# Reading a minibinder interface through its side chains

The target is a Nitrosopumilus output domain-containing protein from a Thermoprotei archaeon, possibly just one domain of it: MSVADWARLFIQAVDDALSMFGHTVKEVVLFYAKTKYGINETEIPFKLELFEDCLYEIFGEASKIIVRQIIEKFSERAEFRVKVERLCDLSRFMEDFPYPP

The starting binder has 80 residues: MDEFEKFLIKLLELSKKYKDDEEASEIILSIMGIVNSGEQSNDKEKLKKEVKEDEEIRDFIYENKDKYPDLYNLYIEILQ

Structure prediction before any mutation:
């Protein structure tokens, strides 16, 4: 699996997780990420720590729940068990052990 | 802006206000999920029923009314 494939699956996982809270919430998150953090949606897989900070600013301590959902959805789409607690840990995991599904 | 979107925006504002409060943040997120479910079905009675029937949300809101009066007011508004 290429870096582009993993990035696409991760963006889909973010969409899956945020869609649990509906279109309105997803649009607010993506707009806030772009306007305050300078993160376009396609850049999210490459700015994971910054995106995690964005989620905390919006959802506070409950952002941990959102992060777990994103990681779970990514694991499902990649068909690969990913056991990390934070998005920044996922970045390091992918660098050390990039597996094709 | 419809009523579901209004509730979601207000919940997002409260989430930012209470971001360092783990219990309040998680309750607000739970309410967001229920509001979204009501929006998907376009069913205000489903929204009211599910919010009212969630004992964890209800108990937290009433037990902490003095600490989170704005969250309490929004909860009551949703049930109307």
């Amino acid at each position: 699996m290429s870096v582009a494939d993993w990035a696409r699956l991760f963006i889909q996982a973010v969409d899956d997780a945020l869609s649990m809270f509906g279109h309105t919430v997803k649009e607010v998150v993506l707009f806030y990420a772009k306007t305050k953090y300078g993160i376009n949606e396609t850049e999210i897989p490459f700015k994971l720590e910054l995106f995690e900070d964005c989620l905390y600013e919006i959802f506070g301590e409950a952002s941990k729940i959102i992060v777990r959902q994103i990681i779970e959805k990514f694991s499902e789409r990649a068909e690969f068990r990913v056991k990390v607690e934070r998005l920044c840990d996922l970045s390091r995991f992918m660098e050390d052990f990039p597996y094709p599904p | 802006m419809d009523e579901f979107e209004k509730f979601l925006i207000k919940l997002l504002e409260l989430s930012k206000k209470y971001k360092d409060d783990e219990e309040a943040s998680e309750i607000i997120l739970s309410i967001m999920g229920i509001v979204n479910s009501g929006e998907q079905s376009n069913d205000k009675e489903k929204l009211k029923k599910e919010v009212k029937e969630d004992e964890e949300i209800r108990d937290f809101i009433y037990e902490n009314k003095d600490k989170y009066p704005d969250l309490y007011n929004l909860y009551i508004e949703i049930l109307q």

The site is mostly helical. One stretch of the target runs from S19 to Y32 and another from Y56 to I66, offering greasy side chains such as F21, V25, I58 and F59 near the charged E57, E61 and K64. The binder meets them with its first two helices and the loop in between.

Nothing here is measured: the structures are predictions, and each swap is judged by how a model rates the resulting interface. Every candidate is made from, and compared with, the best design so far, which we call the template.

## 1. What does glutamine do at position 12?

With L12->Q, the modelled interface deteriorates sharply. The binder's L12, on helix 1, rests against the target's V25 and V28, whereas the glutamine candidate has no reliable placement on the target. Valine side chains offer an amide no hydrogen bonds, so the likely problem is a polar group in a greasy spot.

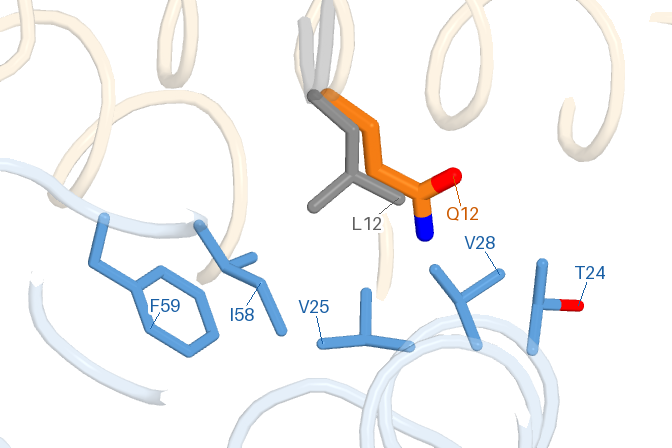
L12->Q overlaid on the template's pose near target V25 and V28, with the old side chain gray, the new one orange and target residues blue. Dashes in these pictures mark polar contacts in a single prediction; the text follows the consensus of the predictions, so the two can differ.

## 2. How does asparagine fare at position 29?

L29->N ranks far worse. From helix 2, the binder's L29 reaches into a hydrophobic cluster of target F21, F59, A62, I65 and I66. Asparagine has a similar branched outline but a polar tip that is costly to bury, which may be why the model can no longer dock the binder with confidence.

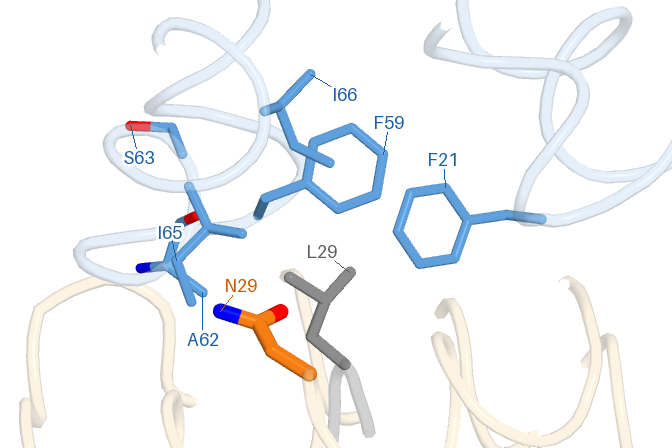
L29->N overlaid on the template's pose among target F21, F59, A62, I65 and I66.

## 3. What happens when glycine 33 becomes tyrosine?

The modelled interface improves with G33->Y. Glycine at this helix 2 position only grazes the target's M20 and F21, while tyrosine lies against both. The ring plausibly covers hydrophobic surface that was going unused, and tyrosine is generally more at home in a helix than glycine. Y33 joins the template.

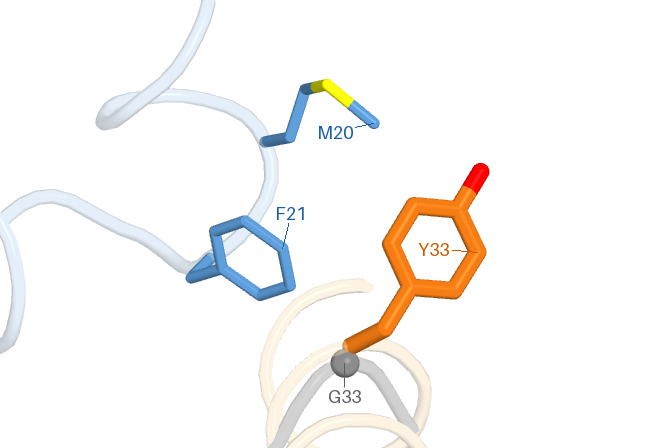
G33->Y beside target M20 and F21.

## 4. Lysine or methionine at position 16?

K16->M ranks better. The binder's K16, on helix 1, leans on target I58; methionine keeps that contact and adds target Y32. Nearby, binder K19 settles against target Y56. A flexible, uncharged chain seems a better match for an aromatic ring and an isoleucine than one ending in a charge. M16 is carried forward.

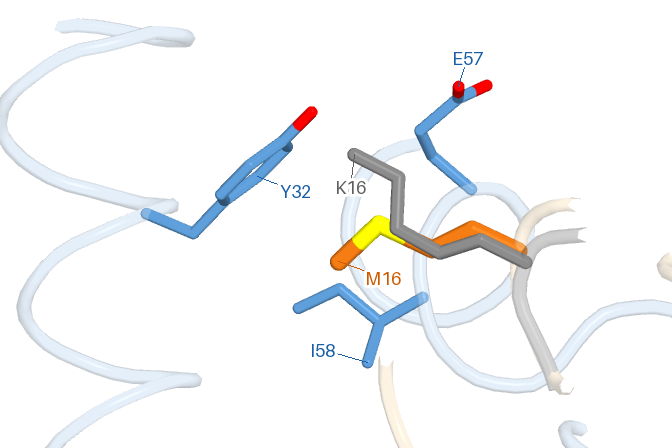
K16->M with target Y32, E57 and I58.

## 5. What does tryptophan do in the loop?

K19->W is expected to hurt badly. In the template, the binder's K19 touches target Y56, forms a salt bridge with target E57 and makes a backbone-to-backbone hydrogen bond with target E61. With tryptophan, no convincing complex emerges. The swap removes the positive charge, and the bulky ring may also disturb the loop's backbone pairing.

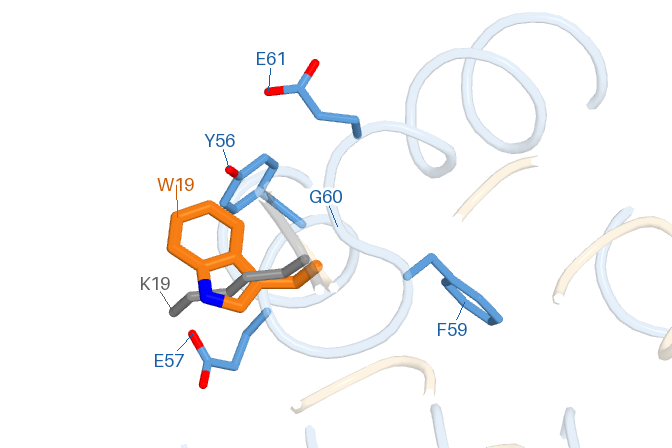
K19->W overlaid on the template's pose near target Y56, E57 and E61.

## 6. Glutamate or isoleucine at position 26?

E26->I leaves the ranking about where it was. On helix 2, either side chain sits against the target's A62 and I65, though the candidate loses a salt bridge between binder E22 and target K64. Extra hydrophobicity brings no evident benefit here, perhaps because glutamate's carbon stem already provides the packing. The template keeps E26.

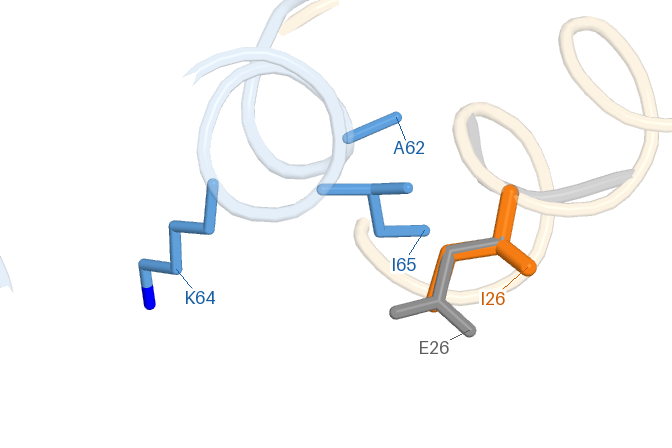
E26->I next to target A62, K64 and I65.

## 7. What about isoleucine at both 19 and 26?

Together, K19->I and E26->I rank far worse. The model has no trustworthy pose in which to compare the loop's contacts with target Y56, E57 and E61, or those of position 26 with target A62 and I65. Since E26->I alone changes little, suspicion falls on K19->I, which, like tryptophan, cannot form the salt bridge.

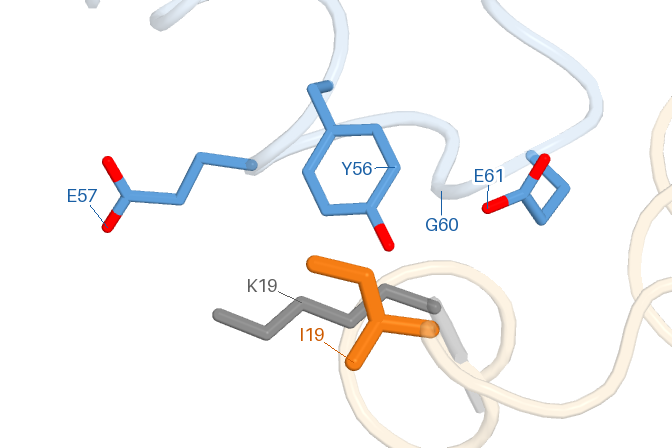
K19->I, one of this candidate's swaps, with target Y56, E57 and E61.

## 8. How do aspartate at 19 and tyrosine at 29 combine?

The modelled interface deteriorates heavily under K19->D and L29->Y, and the binder's position becomes uncertain. Aspartate puts a negative charge where lysine paired with the target's E57. Tyrosine brings a larger, hydroxyl-tipped ring to the space leucine filled among target F21, F59 and I65. Either could be responsible, and this candidate cannot separate them.

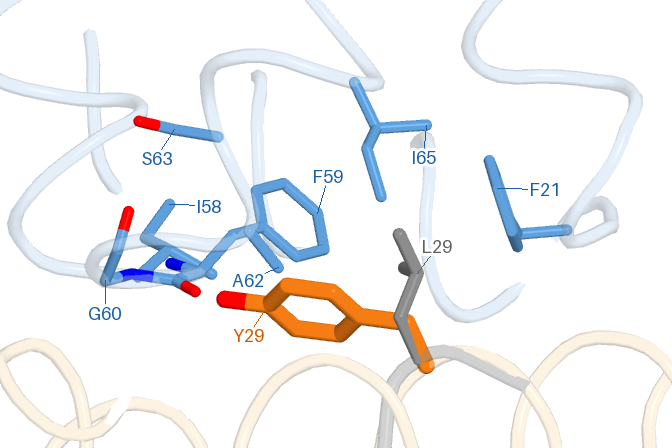
L29->Y, one of this candidate's swaps, overlaid on the template's pose near target F21, F59, A62 and I65.

## 9. What does methionine do at position 36?

N36->M ranks far below the template. The binder's N36, on helix 2, hydrogen-bonds to the backbone of target M20 and G22 while nestling against F21 and G22. The methionine candidate cannot be placed with confidence. Exposed backbone needs polar partners, so a reasonable inference is that greasy contact cannot make up for the missing amide.

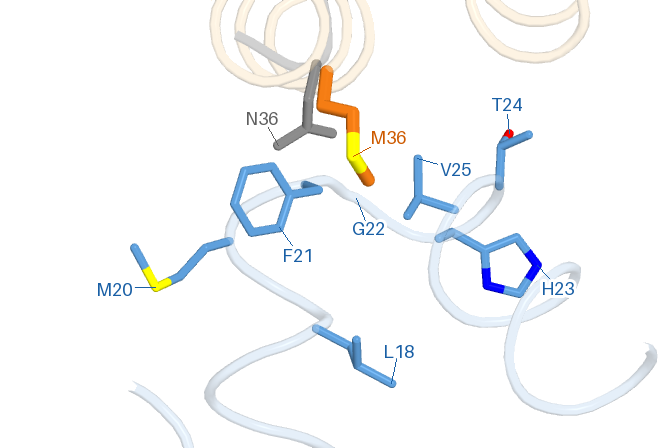
N36->M overlaid on the template's pose beside target M20, F21 and G22.

## 10. What follows from tryptophan at 12 and leucine at 16?

The pair L12->W and M16->L is expected to hurt a great deal. In the template, these helix 1 positions cover target V25 and V28, and target Y32 and I58, respectively; the candidate yields no dependable pose. Both swaps stay hydrophobic, which points to shape. Tryptophan may be too large, or leucine may lack methionine's reach, but neither is tested alone.

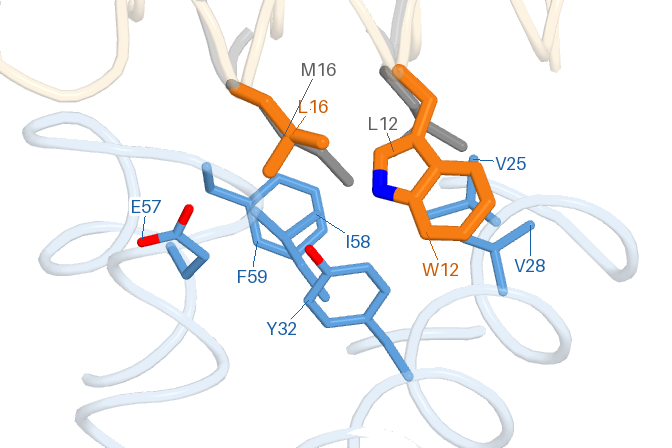
L12->W and M16->L overlaid on the template's pose near target V25, V28, Y32 and I58.

## 11. What does reversing the charge at position 22 do?

E22->K makes no real difference to the ranking. The binder's E22, on helix 2, touches target E61 and forms a salt bridge with target K64; lysine keeps only the E61 contact. Meanwhile, binder S25 trades packing against target A62 for a hydrogen bond to its backbone. The salt bridge looks dispensable, or its loss is offset. E22 stays in the template.

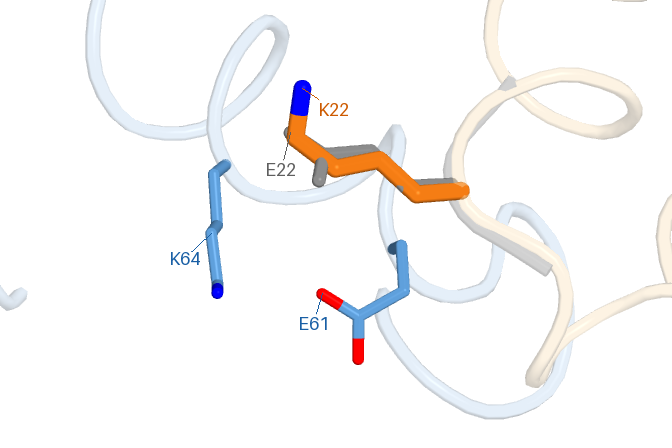
E22->K with target E61 and K64.

## 12. Leucine or alanine at position 29?

L29->A ranks much worse, leaving the model unsure where the binder belongs. Alanine is nonpolar and suits a helix, but it is probably too short to fill the space among target F21, F59, A62, I65 and I66. Taken with the asparagine result, this suggests the position needs both hydrophobicity and enough volume.

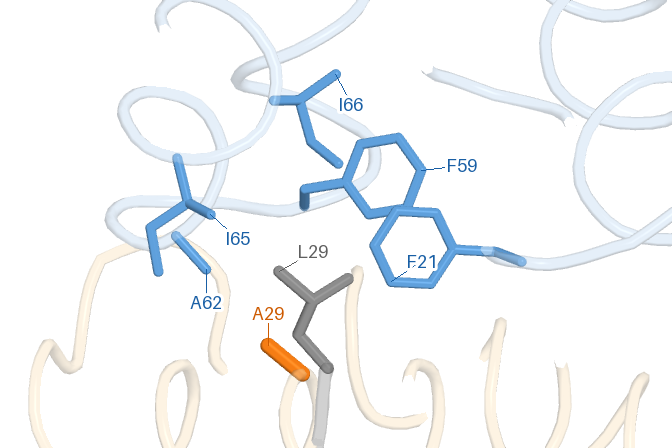
L29->A overlaid on the template's pose among target F21, F59, A62, I65 and I66.

## 13. How does alanine fare at position 16?

M16->A brings a steep deterioration in the modelled interface. Methionine spans the target's Y32 and I58, and with alanine there is no credible docked structure. Even the original lysine reached I58, so length appears to matter here, and removing the charge is not sufficient.

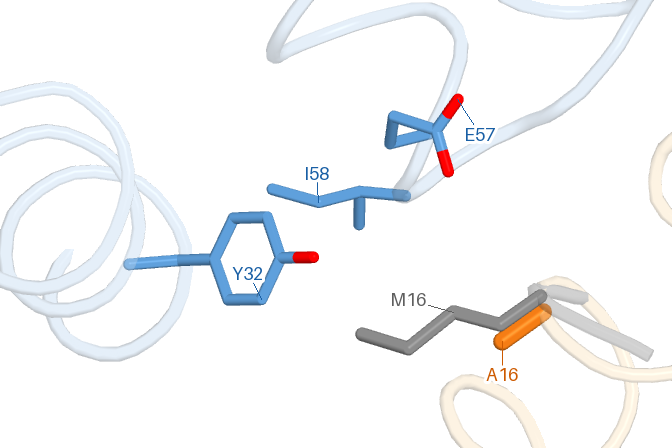
M16->A with target Y32, E57 and I58.

## 14. What do leucine at 9 and glycine at 15 do together?

I9->L with S15->G ranks far worse. Both sit on helix 1. Leucine keeps isoleucine's contact with target T24, but glycine loses serine's hydrogen bond to the backbone of target I58 and merely brushes that residue.

Their neighbours shift too. Binder L8 leaves target T24, and binder L12 trades target V25 for F59. Binder K19 leaves target Y56, picking up F59 and a hydrogen bond to the E57 backbone. The lost serine bond and a more flexible helix could explain the drop, though neither swap is isolated.

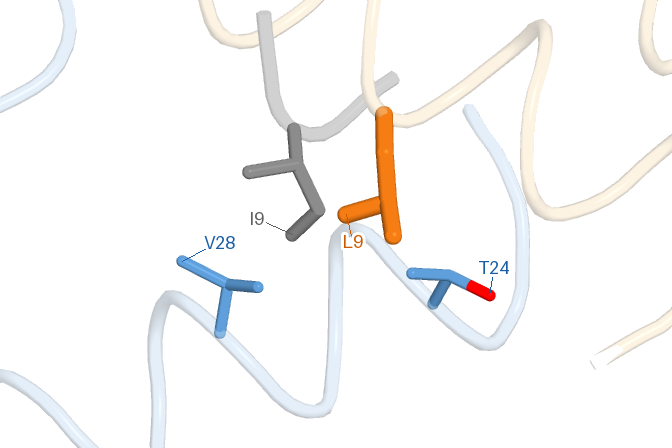
I9->L, one of this candidate's swaps, near target T24 and V28.

## 15. What do glutamine at 8 and isoleucine at 12 do together?

With L8->Q and L12->I, the modelled interface improves. On helix 1, glutamine preserves leucine's packing against target T24 and V25 and adds a hydrogen bond to the T24 backbone. Isoleucine keeps position 12 against target V25 and V28. Elsewhere, binder M32 comes to rest on target F21, V25 and F59, while binder K19 loses target Y56 and binder N36 loses its bond to the target's G22 backbone.

Glutamine may suit position 8, unlike position 12, because it finds a polar partner there. The gain belongs to the pair, however, and both swaps enter the template.

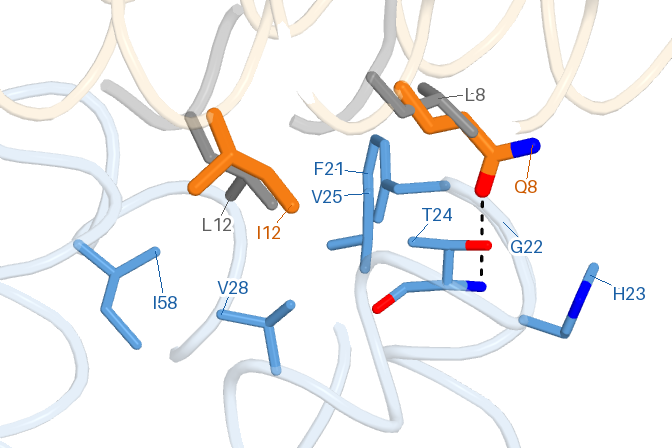
L8->Q and L12->I near target T24, V25 and V28.

## 16. What about leucine at both 15 and 19?

S15->L and K19->L together are expected to hurt severely, and the prediction offers no secure pose. Leucine can supply neither the hydrogen bond from binder S15 to the target's I58 backbone nor the salt bridge from binder K19 to target E57. The blame cannot be divided, but the result fits the other candidates that remove these side chains.

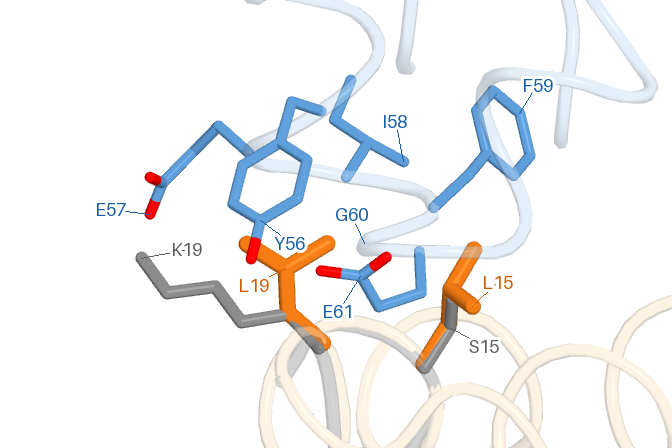
S15->L and K19->L overlaid on the template's pose near target E57, I58 and E61.

## 17. How do tryptophan at 25 and valine at 32 combine?

S25->W with M32->V ranks far worse. On helix 2 of the template, S25 hydrogen-bonds to the backbone of target A62, and M32 lies against target F21, V25 and F59. The candidate has no well-defined binding position. Tryptophan might crowd a close approach, valine might fall short of the hydrophobic patch, or both.

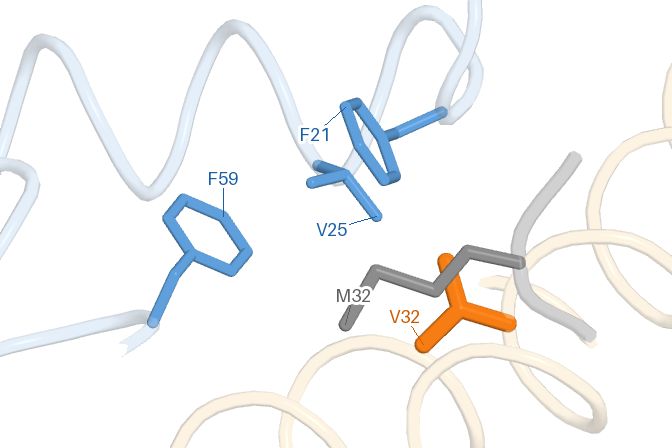
M32->V, one of this candidate's swaps, with target F21, V25 and F59.

## What does this target want from a binder?

The best design is candidate 15, which carries L8->Q, L12->I, K16->M and G33->Y. It ranks far better than the start, and its interface is predicted with confidence.

Its sequence is: MDEFEKFQIKLIELSMKYKDDEEASEIILSIMYIVNSGEQSNDKEKLKKEVKEDEEIRDFIYENKDKYPDLYNLYIEILQ

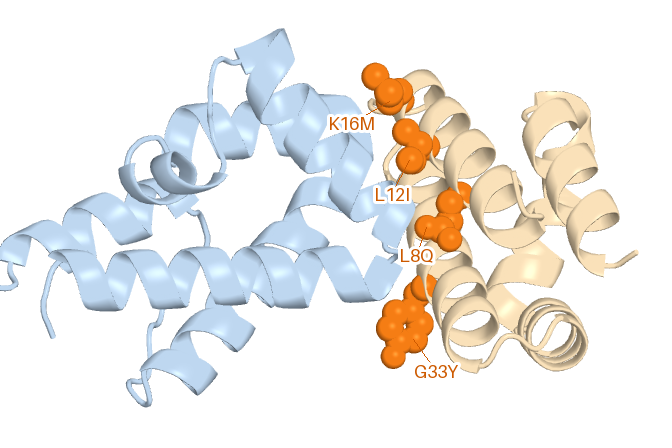
The final complex, with the target pale blue, the binder pale orange and side chains that differ from the start as orange spheres.

The predictions favor a well-filled hydrophobic centre. Binder position 29 suits leucine, against target F21, F59, A62, I65 and I66. Position 12 takes leucine or, alongside Q8, isoleucine against target V25 and V28. Position 16 prefers a long, uncharged chain reaching target Y32 and I58, and tyrosine at 33 covers target M20 and F21. Binder I9 and M32 add packing, though neither is tested alone.

Around that centre, the predictions favor polar side chains with specific partners. Binder K19 pairs with target E57, and binder N36 bonds to the target backbone, at S19 and M20 in the final model. Binder Q8, S15 and S25 bond to the backbone of target T24, I58 and A62, respectively, although the evidence for each comes from paired swaps. Binder positions 22 and 26 look more forgiving.

The changes to avoid, by these predictions, are polar side chains at binder positions 12 and 29, alanine at 16 or 29, and hydrophobic replacements for K19 or N36. Added bulk is expected to help at position 33, where glycine leaves room, but every candidate that introduces tryptophan ranks far worse.